# Fitting an antibody to a response regulator receiver

The only tryptophan in this target, a response regulator receiver protein from Dethiosulfovibrio, sits on a helix among charged and polar neighbours. An antibody Fv was modelled against that helix and the strands and loops around it. Structures and changes in binding were all computed, and none was checked by experiment.

Target sequence: MTRVMVVDDDLSVCATLVAFLEDCGYEVYSFNSGESAYEWIRTNRVDVAVVDLRLPAMSGDRLILNMRELLPDLPCVIYTGSPDFDPGSQYVELENVPVFRKPLVDLTVLLDEIEALSQEVSSHGVDHGSGR

Starting antibody: VH: EVQLVESGGGLVQPGGSLRLSCAASGYTFKNYYINWVRQAPGKGLEWVGDIDYDGSTINYNQNFKDRFTISRDKSKNTAYLQMNSLRAEDTAVYYCARLGYDEPTDEWNSYWGQGTLVTVSS VL: DIQMTQSPSSLSASVGDRVTITCRASESLNSFGIDSLNWFQQKPGKAPKLLIYSGSRLQSGVPSRFSGSGSGTDFTLTISSLQPEDFATYYCHQYDLRTVAFGQGTKVEIK

Predicted starting complex, target first:
């Protein structure tokens, strides 16, 4: 079962995404801060992360960069209300991260991206490291 | 509530093999690493290794990697520690533990079994 | 590998004493502003019990006389007023996706 992380400080956004993705058969874990998401990923595994750009103490693109130090191939999507965000502007490593603007009228466009990203993980599904 | 129960400990001769089991109950065994930690009599805690919930990632303390194998049976919510080429210094209580950040409570938690004694002696 | 060194290896104290135990890591445990250092208590014949996580955060249900401090490589567990039930062995514990280690333990005995 594909595991999806949702990081958003807006409780109603988290509740909406969790309900939608669980109904689609995903196992979903939600966090309202970058810090709690990062602590989770240090001792747990996820297959795809959906990350809000603006979090209480940090930007979501910085969170993605740090999570990828632990899980280098972690597929990520930015889901943001910020109108002028360019994912490569601060961190060139993130220029190809898909971005979706809140609110989405049709959450199936986000679902389709999550499905595509999880299929990429499956095609690369060889263990990349010796370590946890 | 997570409950972990170790079994399979006992007396074994040097050079022998033994397989320990860690059965999880009261909670689905779905998104947490299960750790093996041992403690020789009168000594400290020593991490042996861990395995994620689907078995795709397994990590070992380098001191055991040649002789010990960690695996799991997804259908039974059970993790295993296969110990080969056992030595007297492997005599210990072996714990399984779920160690990590717990999303529902938003804090770090630890859940430990009661331990199973392995004695390696002629 | 990260080496974890606790000090002292043992100590004797009386009920009511303030007890301090230190843990030193061979490299910084701080990542993304979070210290990956826990403290466990273990009584004879029992499994370890988590007291402090992330360097200084008190686990739910643990008495407030326990506190953790420090950051980076140097960490301290403090028991502000030792109680009879606190005579035990204490371990620091570090975690990372690639390595996990315990300190060698500090035994706290009644004087």
């Amino acid at each position: 079962m594909t595991r999806v992380m949702v990081v958003d400080d807006d409780l109603s956004v988290c509740a909406t995404l969790v309900a939608f993705l669980e109904d689609c058969g995903y196992e979903v874990y939600s966090f309202n801060s970058g810090e709690s998401a990062y602590e989770w990923i240090r001792t747990n595994r996820v297959d795809v992360a959906v990350v809000d750009l603006r979090l209480p103490a940090m930007s979501g693109d910085r969170l993605i960069l740090n999570m990828r130090e632990l899980l280098p191939d972690l597929p990520c999507v930015i889901y943001t209300g910020s109108p002028d965000f360019d994912p490569g502007s601060q961190y060139v490593e993130l220029e190809n991260v898909p971005v979706f603007r809140k609110p989405l009228v049709d959450l199936t466009v986000l679902l389709d991206e999550i499905e595509a990203l999880s299929q990429e993980v499956s095609s690369h599904g060889v263990d990349h490291g010796s370590g946890r | 509530e997570v409950q972990l129960v170790e079994s399979g400990g006992g007396l074994v001769q040097p050079g022998g093999s033994l397989r320990l089991s860690c059965a999880a109950s009261g909670y689905t065994f779905k998104n947490y690493y299960i750790n093996w930690v041992r403690q020789a009599p009168g000594k400290g805690l020593e991490w042996v290794g861990d395995i994620d919930y689907d078995g795709s990632t397994i990590n070992y303390n380098q001191n055991f990697k040649d002789r010990f194998t960690i695996s799991r049976d997804k259908s039974k919510n059970t993790a295993y520690l296969q110990m080969n080429s056992l030595r007297a210094e492997d005599t210990a209580v072996y714990y399984c533990a779920r160690l990590g950040y717990d999303e529902p409570t938003d804090e770090w938690n630890s859940y430990w079994g009661q331990g199973t004694l392995v004695t390696v002696s002629s | 590998d990260i080496q974890m060194t606790q000090s002292p290896s043992s100590l004797s104290a009386s009920v009511g004493d303030r007890v301090t135990i230190t843990c030193r890591a061979s490299e910084s445990l701080n990542s993304f502003g979070i210290d990956s250092l826990n403290w466990f208590q273990q009584k004879p014949g029992k499994a370890p019990k988590l007291l402090i996580y992330s360097g200084s955060r008190l686990q739910s249900g643990v008495p407030s006389r326990f506190s953790g401090s420090g950051s980076g490589t140097d960490f301290t567990l403090t028991i502000s007023s030792l109680q009879p039930e606190d005579f035990a062995t204490y371990y620091c514990h570090q975690y990372d996706l690639r390595t996990v280690a315990f300190g060698q333990g500090t035994k706290v005995e009644i004087k």

Numbering is sequential along each chain, and residues without a heavy-chain or light-chain label belong to the target. Each candidate was made from, and compared with, the best design so far, called the parent.

## The strands and the Y38 patch

Candidate 1 combined heavy-chain Y53R and light-chain S31I. The tyrosine had rested against R3, and the serine had hydrogen-bonded to Y38. Predicted affinity increased, making this the parent. The new arginine formed a salt bridge with E27, despite lying near the like-charged R3, while the isoleucine packed against Y38. Either the charge pair or the nonpolar contact could have helped.

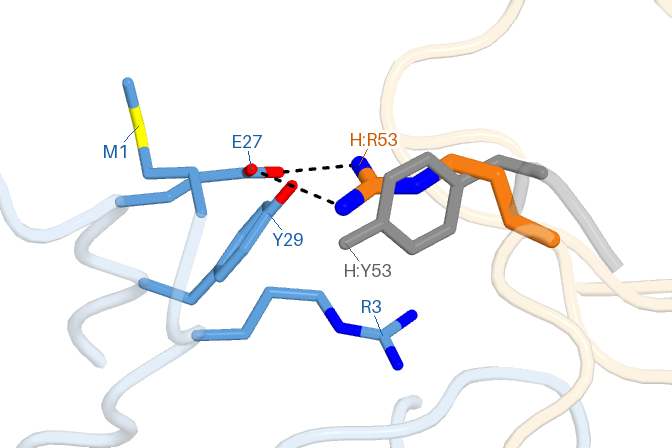
Heavy-chain Y53R near R3, E27 and Y29, with the old side chain gray, the new one orange and target residues blue. The close-ups each come from a single predicted structure, whose polar contacts are dashed; a bond that most other predictions lack is treated as absent in the text.

Candidate 2 carried heavy-chain D52E with light-chain I31T and F32L. The aspartate had paired with R3 and touched R45, the isoleucine had met Y38, and the phenylalanine had covered Y38, M58, R62, L63 and N66. It ranked higher, and all three edits were carried forward. Glutamate kept the aspartate's partners, threonine added N66, and leucine held the patch except for L63. Threonine's small polar side chain may suit the edge beside N66, though no edit was tested alone.

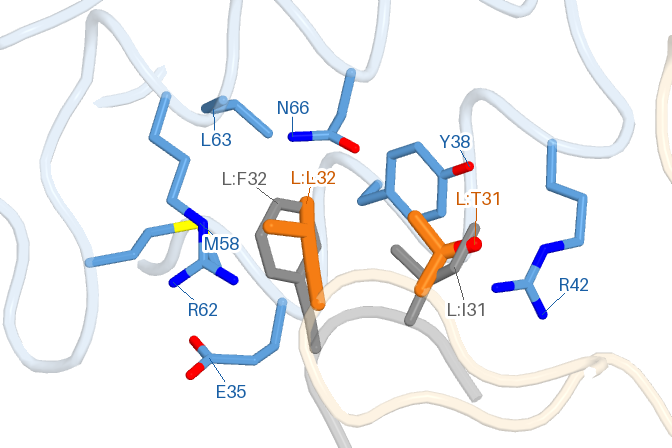
Light-chain F32L and I31T among Y38, M58, R62, L63 and N66.

## Along the tryptophan helix

Candidate 3 made light-chain I34V, Y95D and L97M. The isoleucine had lain along E35, Y38 and E39, and the tyrosine against T43. The leucine had touched R42, T43 and L71, with a backbone hydrogen bond to R42. The predicted effect was negative. Valine lost Y38, aspartate only grazed the helix, and methionine met L70 and L71 without the backbone bond. A looser hold on the helix was the likely cost.

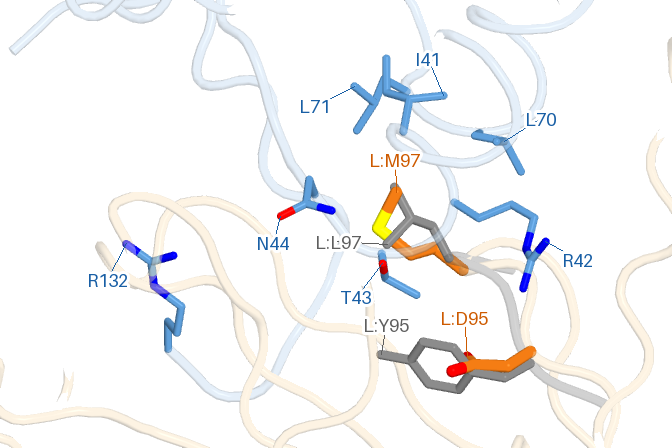
Light-chain L97M and Y95D near R42, T43, L70 and L71.

Candidate 4 paired heavy-chain D50Y, at a position with no stable target contact, with light-chain Y95P, replacing the ring against T43. It scored far below the parent. No reliable pose emerged, so any explanation is tentative: proline may have distorted CDR-L3, or tyrosine may have crowded its neighbours.

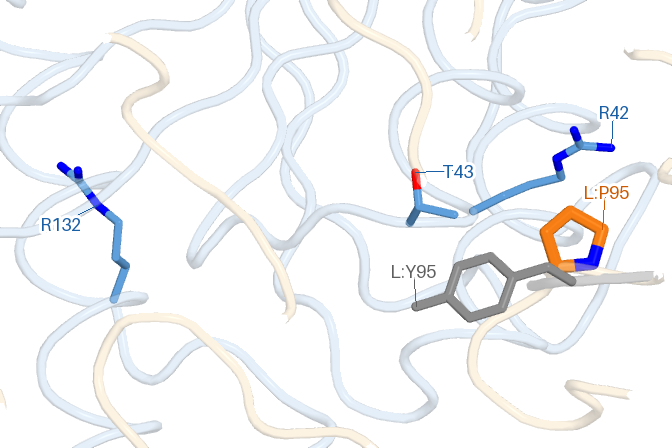
Light-chain Y95P near R42 and T43.

In candidate 5, heavy-chain E52N replaced a salt-bridge partner of R3. Light-chain T31I and D96I changed residues touching Y38 and N66, and R42 and L70, respectively. Predicted affinity decreased sharply, and the pose was uncertain. That isoleucine at light-chain 31 had appeared in an earlier parent, so removing two acids beside target arginines seemed the likelier problem.

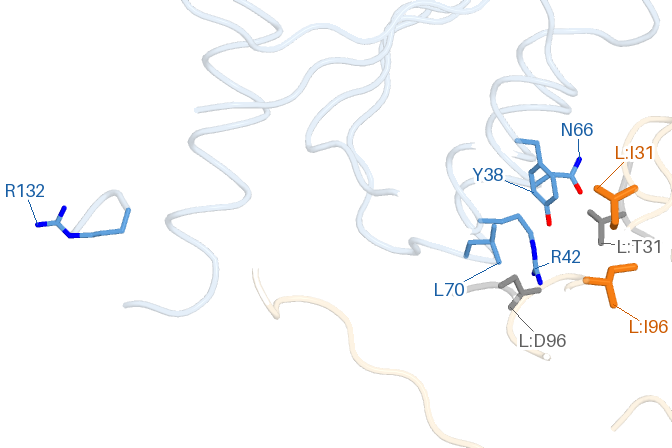
Light-chain T31I and D96I near Y38, R42, N66 and L70.

Candidate 6 exchanged three tyrosines through heavy-chain Y33N and Y101W and light-chain Y53L. The first had packed against T43 and N44, the second against E39 and W40 with backbone hydrogen bonds to T43 and N44, and the third had brushed E39. It was far inferior by the score. Asparagine left the helix, leucine found no lasting partner, and tryptophan touched W40 and N44 without the backbone bonds. The heavy-chain tyrosines probably fitted the helix end better.

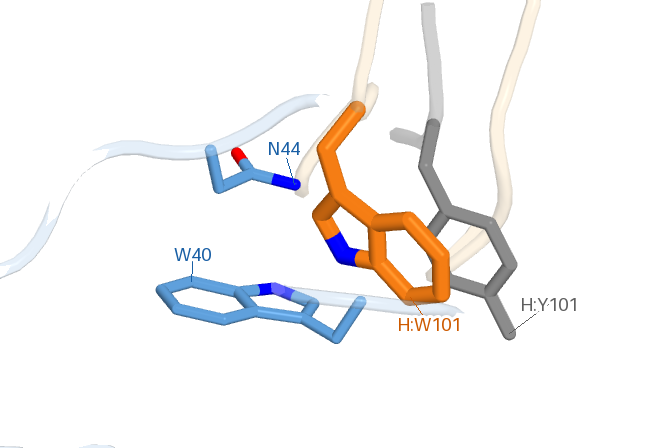
Heavy-chain Y101W beside W40 and N44, with the old binder laid onto the new pose.

Candidate 7 brought heavy-chain E52D and E103P. The first glutamate had engaged R3 and R45, and the second had leaned on Y29. It ranked far lower. Aspartate still paired with R3 but lost R45, proline met F31 and W40, and the pose shifted. Since earlier parents had carried this aspartate, proline reshaping CDR-H3 was a plausible cause.

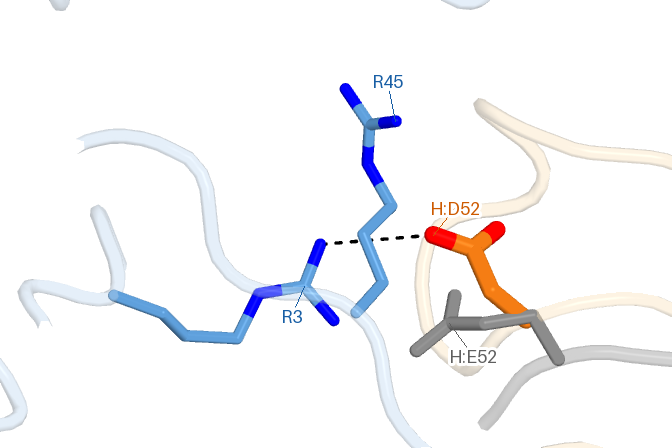
Heavy-chain E52D beside R3 and R45.

Candidate 8 tried light-chain T31S and D96E, where threonine had touched Y38 and N66, and aspartate R42 and L70. Predicted affinity was essentially unchanged, so the parent stayed. Serine kept only Y38. Glutamate formed a salt bridge with R42, but light-chain L97 lost its backbone bond to that arginine, perhaps cancelling the gain.

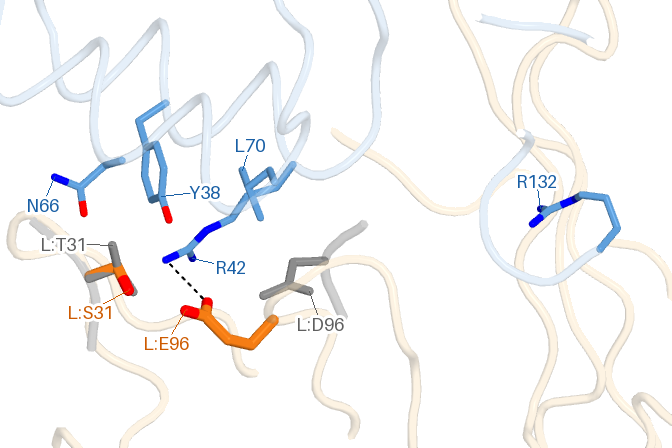
Light-chain T31S and D96E near Y38, R42, N66 and L70.

## The R45 loop and its surroundings

Candidate 9 combined heavy-chain N31W and S56L with light-chain R98T. The asparagine had nestled among Y29, W40, N44 and R45, hydrogen-bonding to the R45 backbone. The serine had also bonded to R45, and the arginine had paired with E69 and touched L70. The predicted effect was strongly negative. Tryptophan merely skimmed N44, while leucine and threonine lost their predecessors' partners. Giving up these polar links together probably explained the drop.

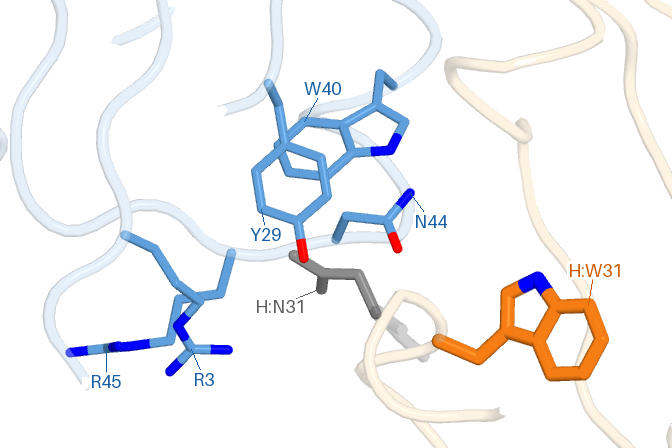
Heavy-chain N31W near Y29, W40, N44 and R45.

Candidate 10 made heavy-chain L99P and light-chain L97F. The first leucine had scarcely reached T43, while the second had held R42, T43 and L71. It scored far below the parent. Phenylalanine nevertheless kept those contacts, including the backbone bond, and added I41 and N44. Its contacts did not explain the result; proline, which made no stable contact, may have strained CDR-H3.

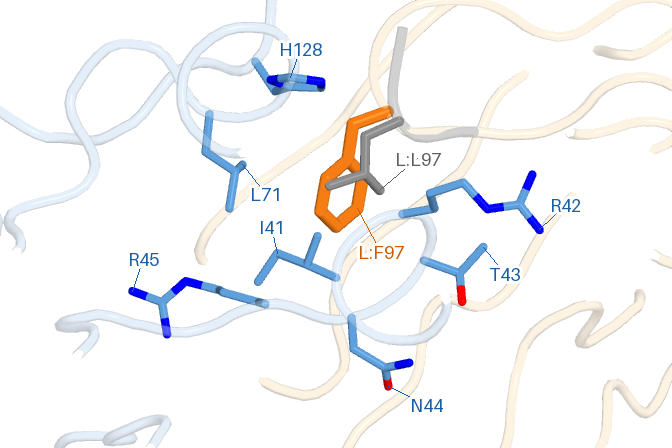
Light-chain L97F among I41, R42, T43, N44 and L71.

Candidate 11 carried heavy-chain N31Y, R53E and N59Q. These replaced the asparagine beside W40 and R45, the arginine paired with E27, and an asparagine without a regular partner. Predicted affinity decreased steeply. Tyrosine lay instead by M1, R3 and E27, and neither other newcomer held the target. Leaving the W40 niche and breaking the E27 salt bridge could both have mattered.

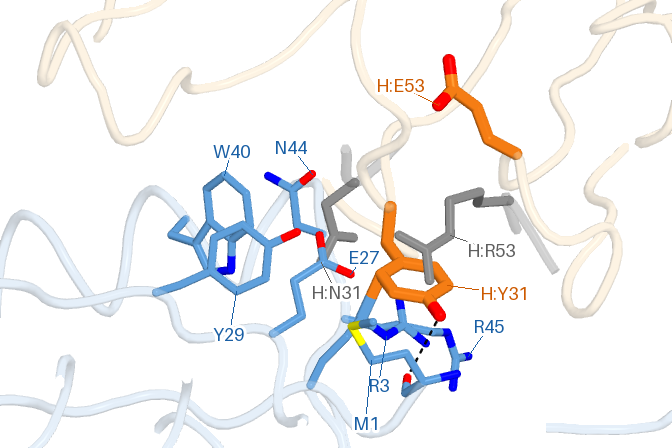
Heavy-chain N31Y and R53E near R3, E27, W40 and R45.

Candidate 12 joined heavy-chain D50E and E103D to light-chain L32R. The aspartate had lacked stable contacts, the glutamate had touched Y29, and the leucine had covered Y38, M58, R62 and N66. It ranked far lower. The pose moved, and neither new acid made firm contact. Arginine bonded to N66 and E69 but lost M58 and R62, suggesting that a salt bridge was a poor exchange for nonpolar packing here.

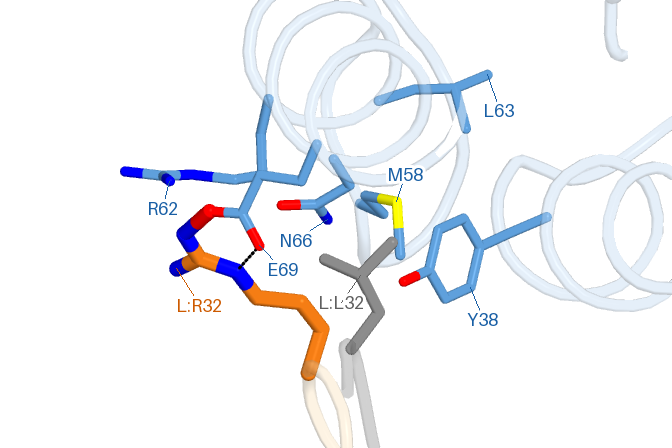
Light-chain L32R near Y38, M58, R62, N66 and E69.

Candidate 13 paired heavy-chain N31V, again at the asparagine bonded to R45, with light-chain T31S beside Y38 and N66. It was far inferior by the score. Valine retained only Y29, whereas serine hydrogen-bonded to Y38 and N66. The same serine had appeared in the neutral candidate 8, which pointed to the lost asparagine as the likelier cause.

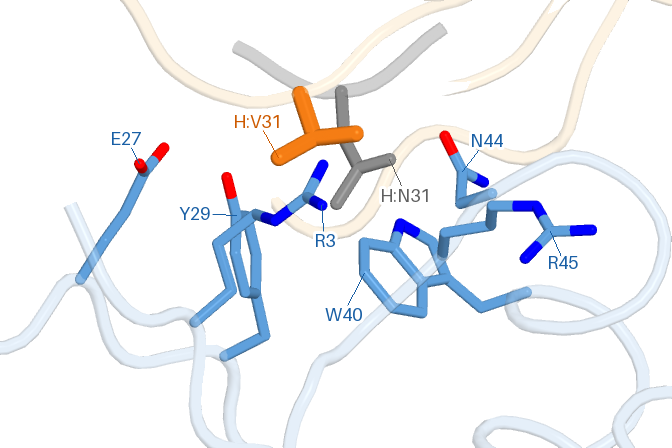
Heavy-chain N31V near Y29, W40, N44 and R45.

## Around R42 and T43

Candidate 14 had one edit, light-chain Y95H, at the tyrosine resting on T43. Predicted affinity increased, and it became the parent. Histidine kept T43 and added a backbone hydrogen bond to R42. Light-chain L32 reached L63, although light-chain R98 lost its E69 salt bridge. A smaller ring may have let the loop settle against the helix, something neither aspartate nor proline had been seen to do.

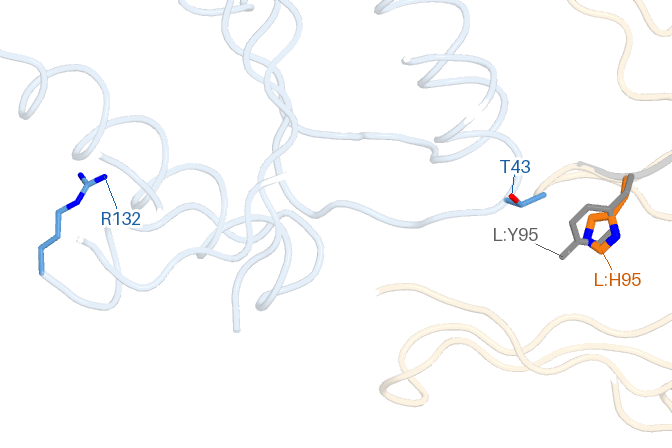
Light-chain Y95H beside T43.

Candidate 15 combined heavy-chain G100R, at a glycine just brushing T43, with light-chain T31I beside Y38 and N66. It scored far below the parent. Isoleucine kept both contacts, while arginine only grazed W40, T43 and N44, and light-chain D35 lost its backbone bond to R42. CDR-H3 may have needed glycine's small size or flexibility.

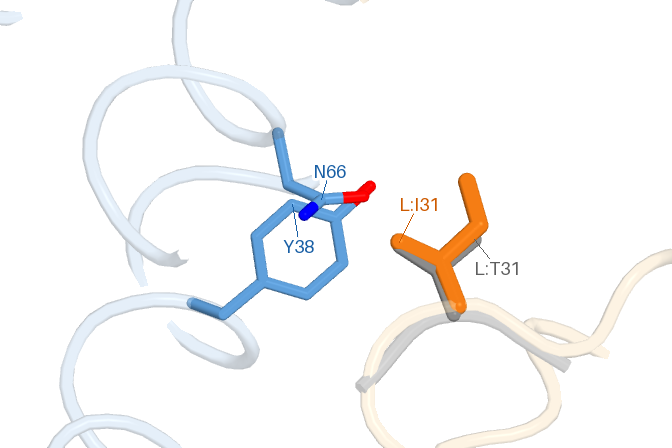
Light-chain T31I beside Y38 and N66.

Candidate 16 made heavy-chain W108L, replacing a ring packed against T43. It ranked about level with the parent, which was retained. Leucine hardly reached T43, suggesting that this contact contributed little or that small adjustments nearby compensated.

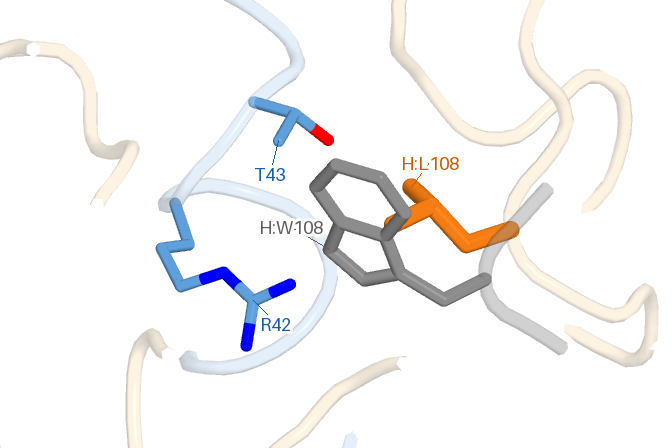
Heavy-chain W108L near R42 and T43.

## What the site favors

Candidate 14 was the best overall and ranked far above the start, with a confidently predicted interface. It carried heavy-chain D52E and Y53R and light-chain S31T, F32L and Y95H.

Final antibody: VH: EVQLVESGGGLVQPGGSLRLSCAASGYTFKNYYINWVRQAPGKGLEWVGDIERDGSTINYNQNFKDRFTISRDKSKNTAYLQMNSLRAEDTAVYYCARLGYDEPTDEWNSYWGQGTLVTVSS VL: DIQMTQSPSSLSASVGDRVTITCRASESLNTLGIDSLNWFQQKPGKAPKLLIYSGSRLQSGVPSRFSGSGSGTDFTLTISSLQPEDFATYYCHQHDLRTVAFGQGTKVEIK

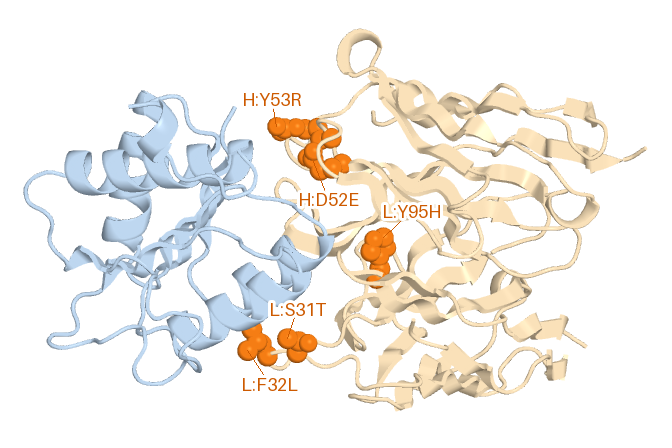
The final complex, with the target pale blue, the antibody pale orange and side chains that differ from the start as orange spheres.

On the heavy chain, the predictions favor acids at 52 and 54 facing R3, arginine at 53 reaching E27, and a small hydrogen-bonding residue at 56 for R45. They also favor asparagine at heavy-chain 31 between W40 and the R45 backbone, and tyrosines at heavy-chain 33 and 101 along the helix end.

On the light chain, they favor a small polar residue at 31 and aliphatic side chains at 32 and 34 around Y38. Around R42 and T43, they favor light-chain histidine at 95, an acid at 96 and leucine at 97, with the backbone bonds to R42 intact.

They weigh against prolines in either CDR3, bulky or nonpolar replacements for heavy-chain N31, a large residue at heavy-chain 100, and arginine at light-chain 32. These warnings come from combined edits, so individual blame remains uncertain.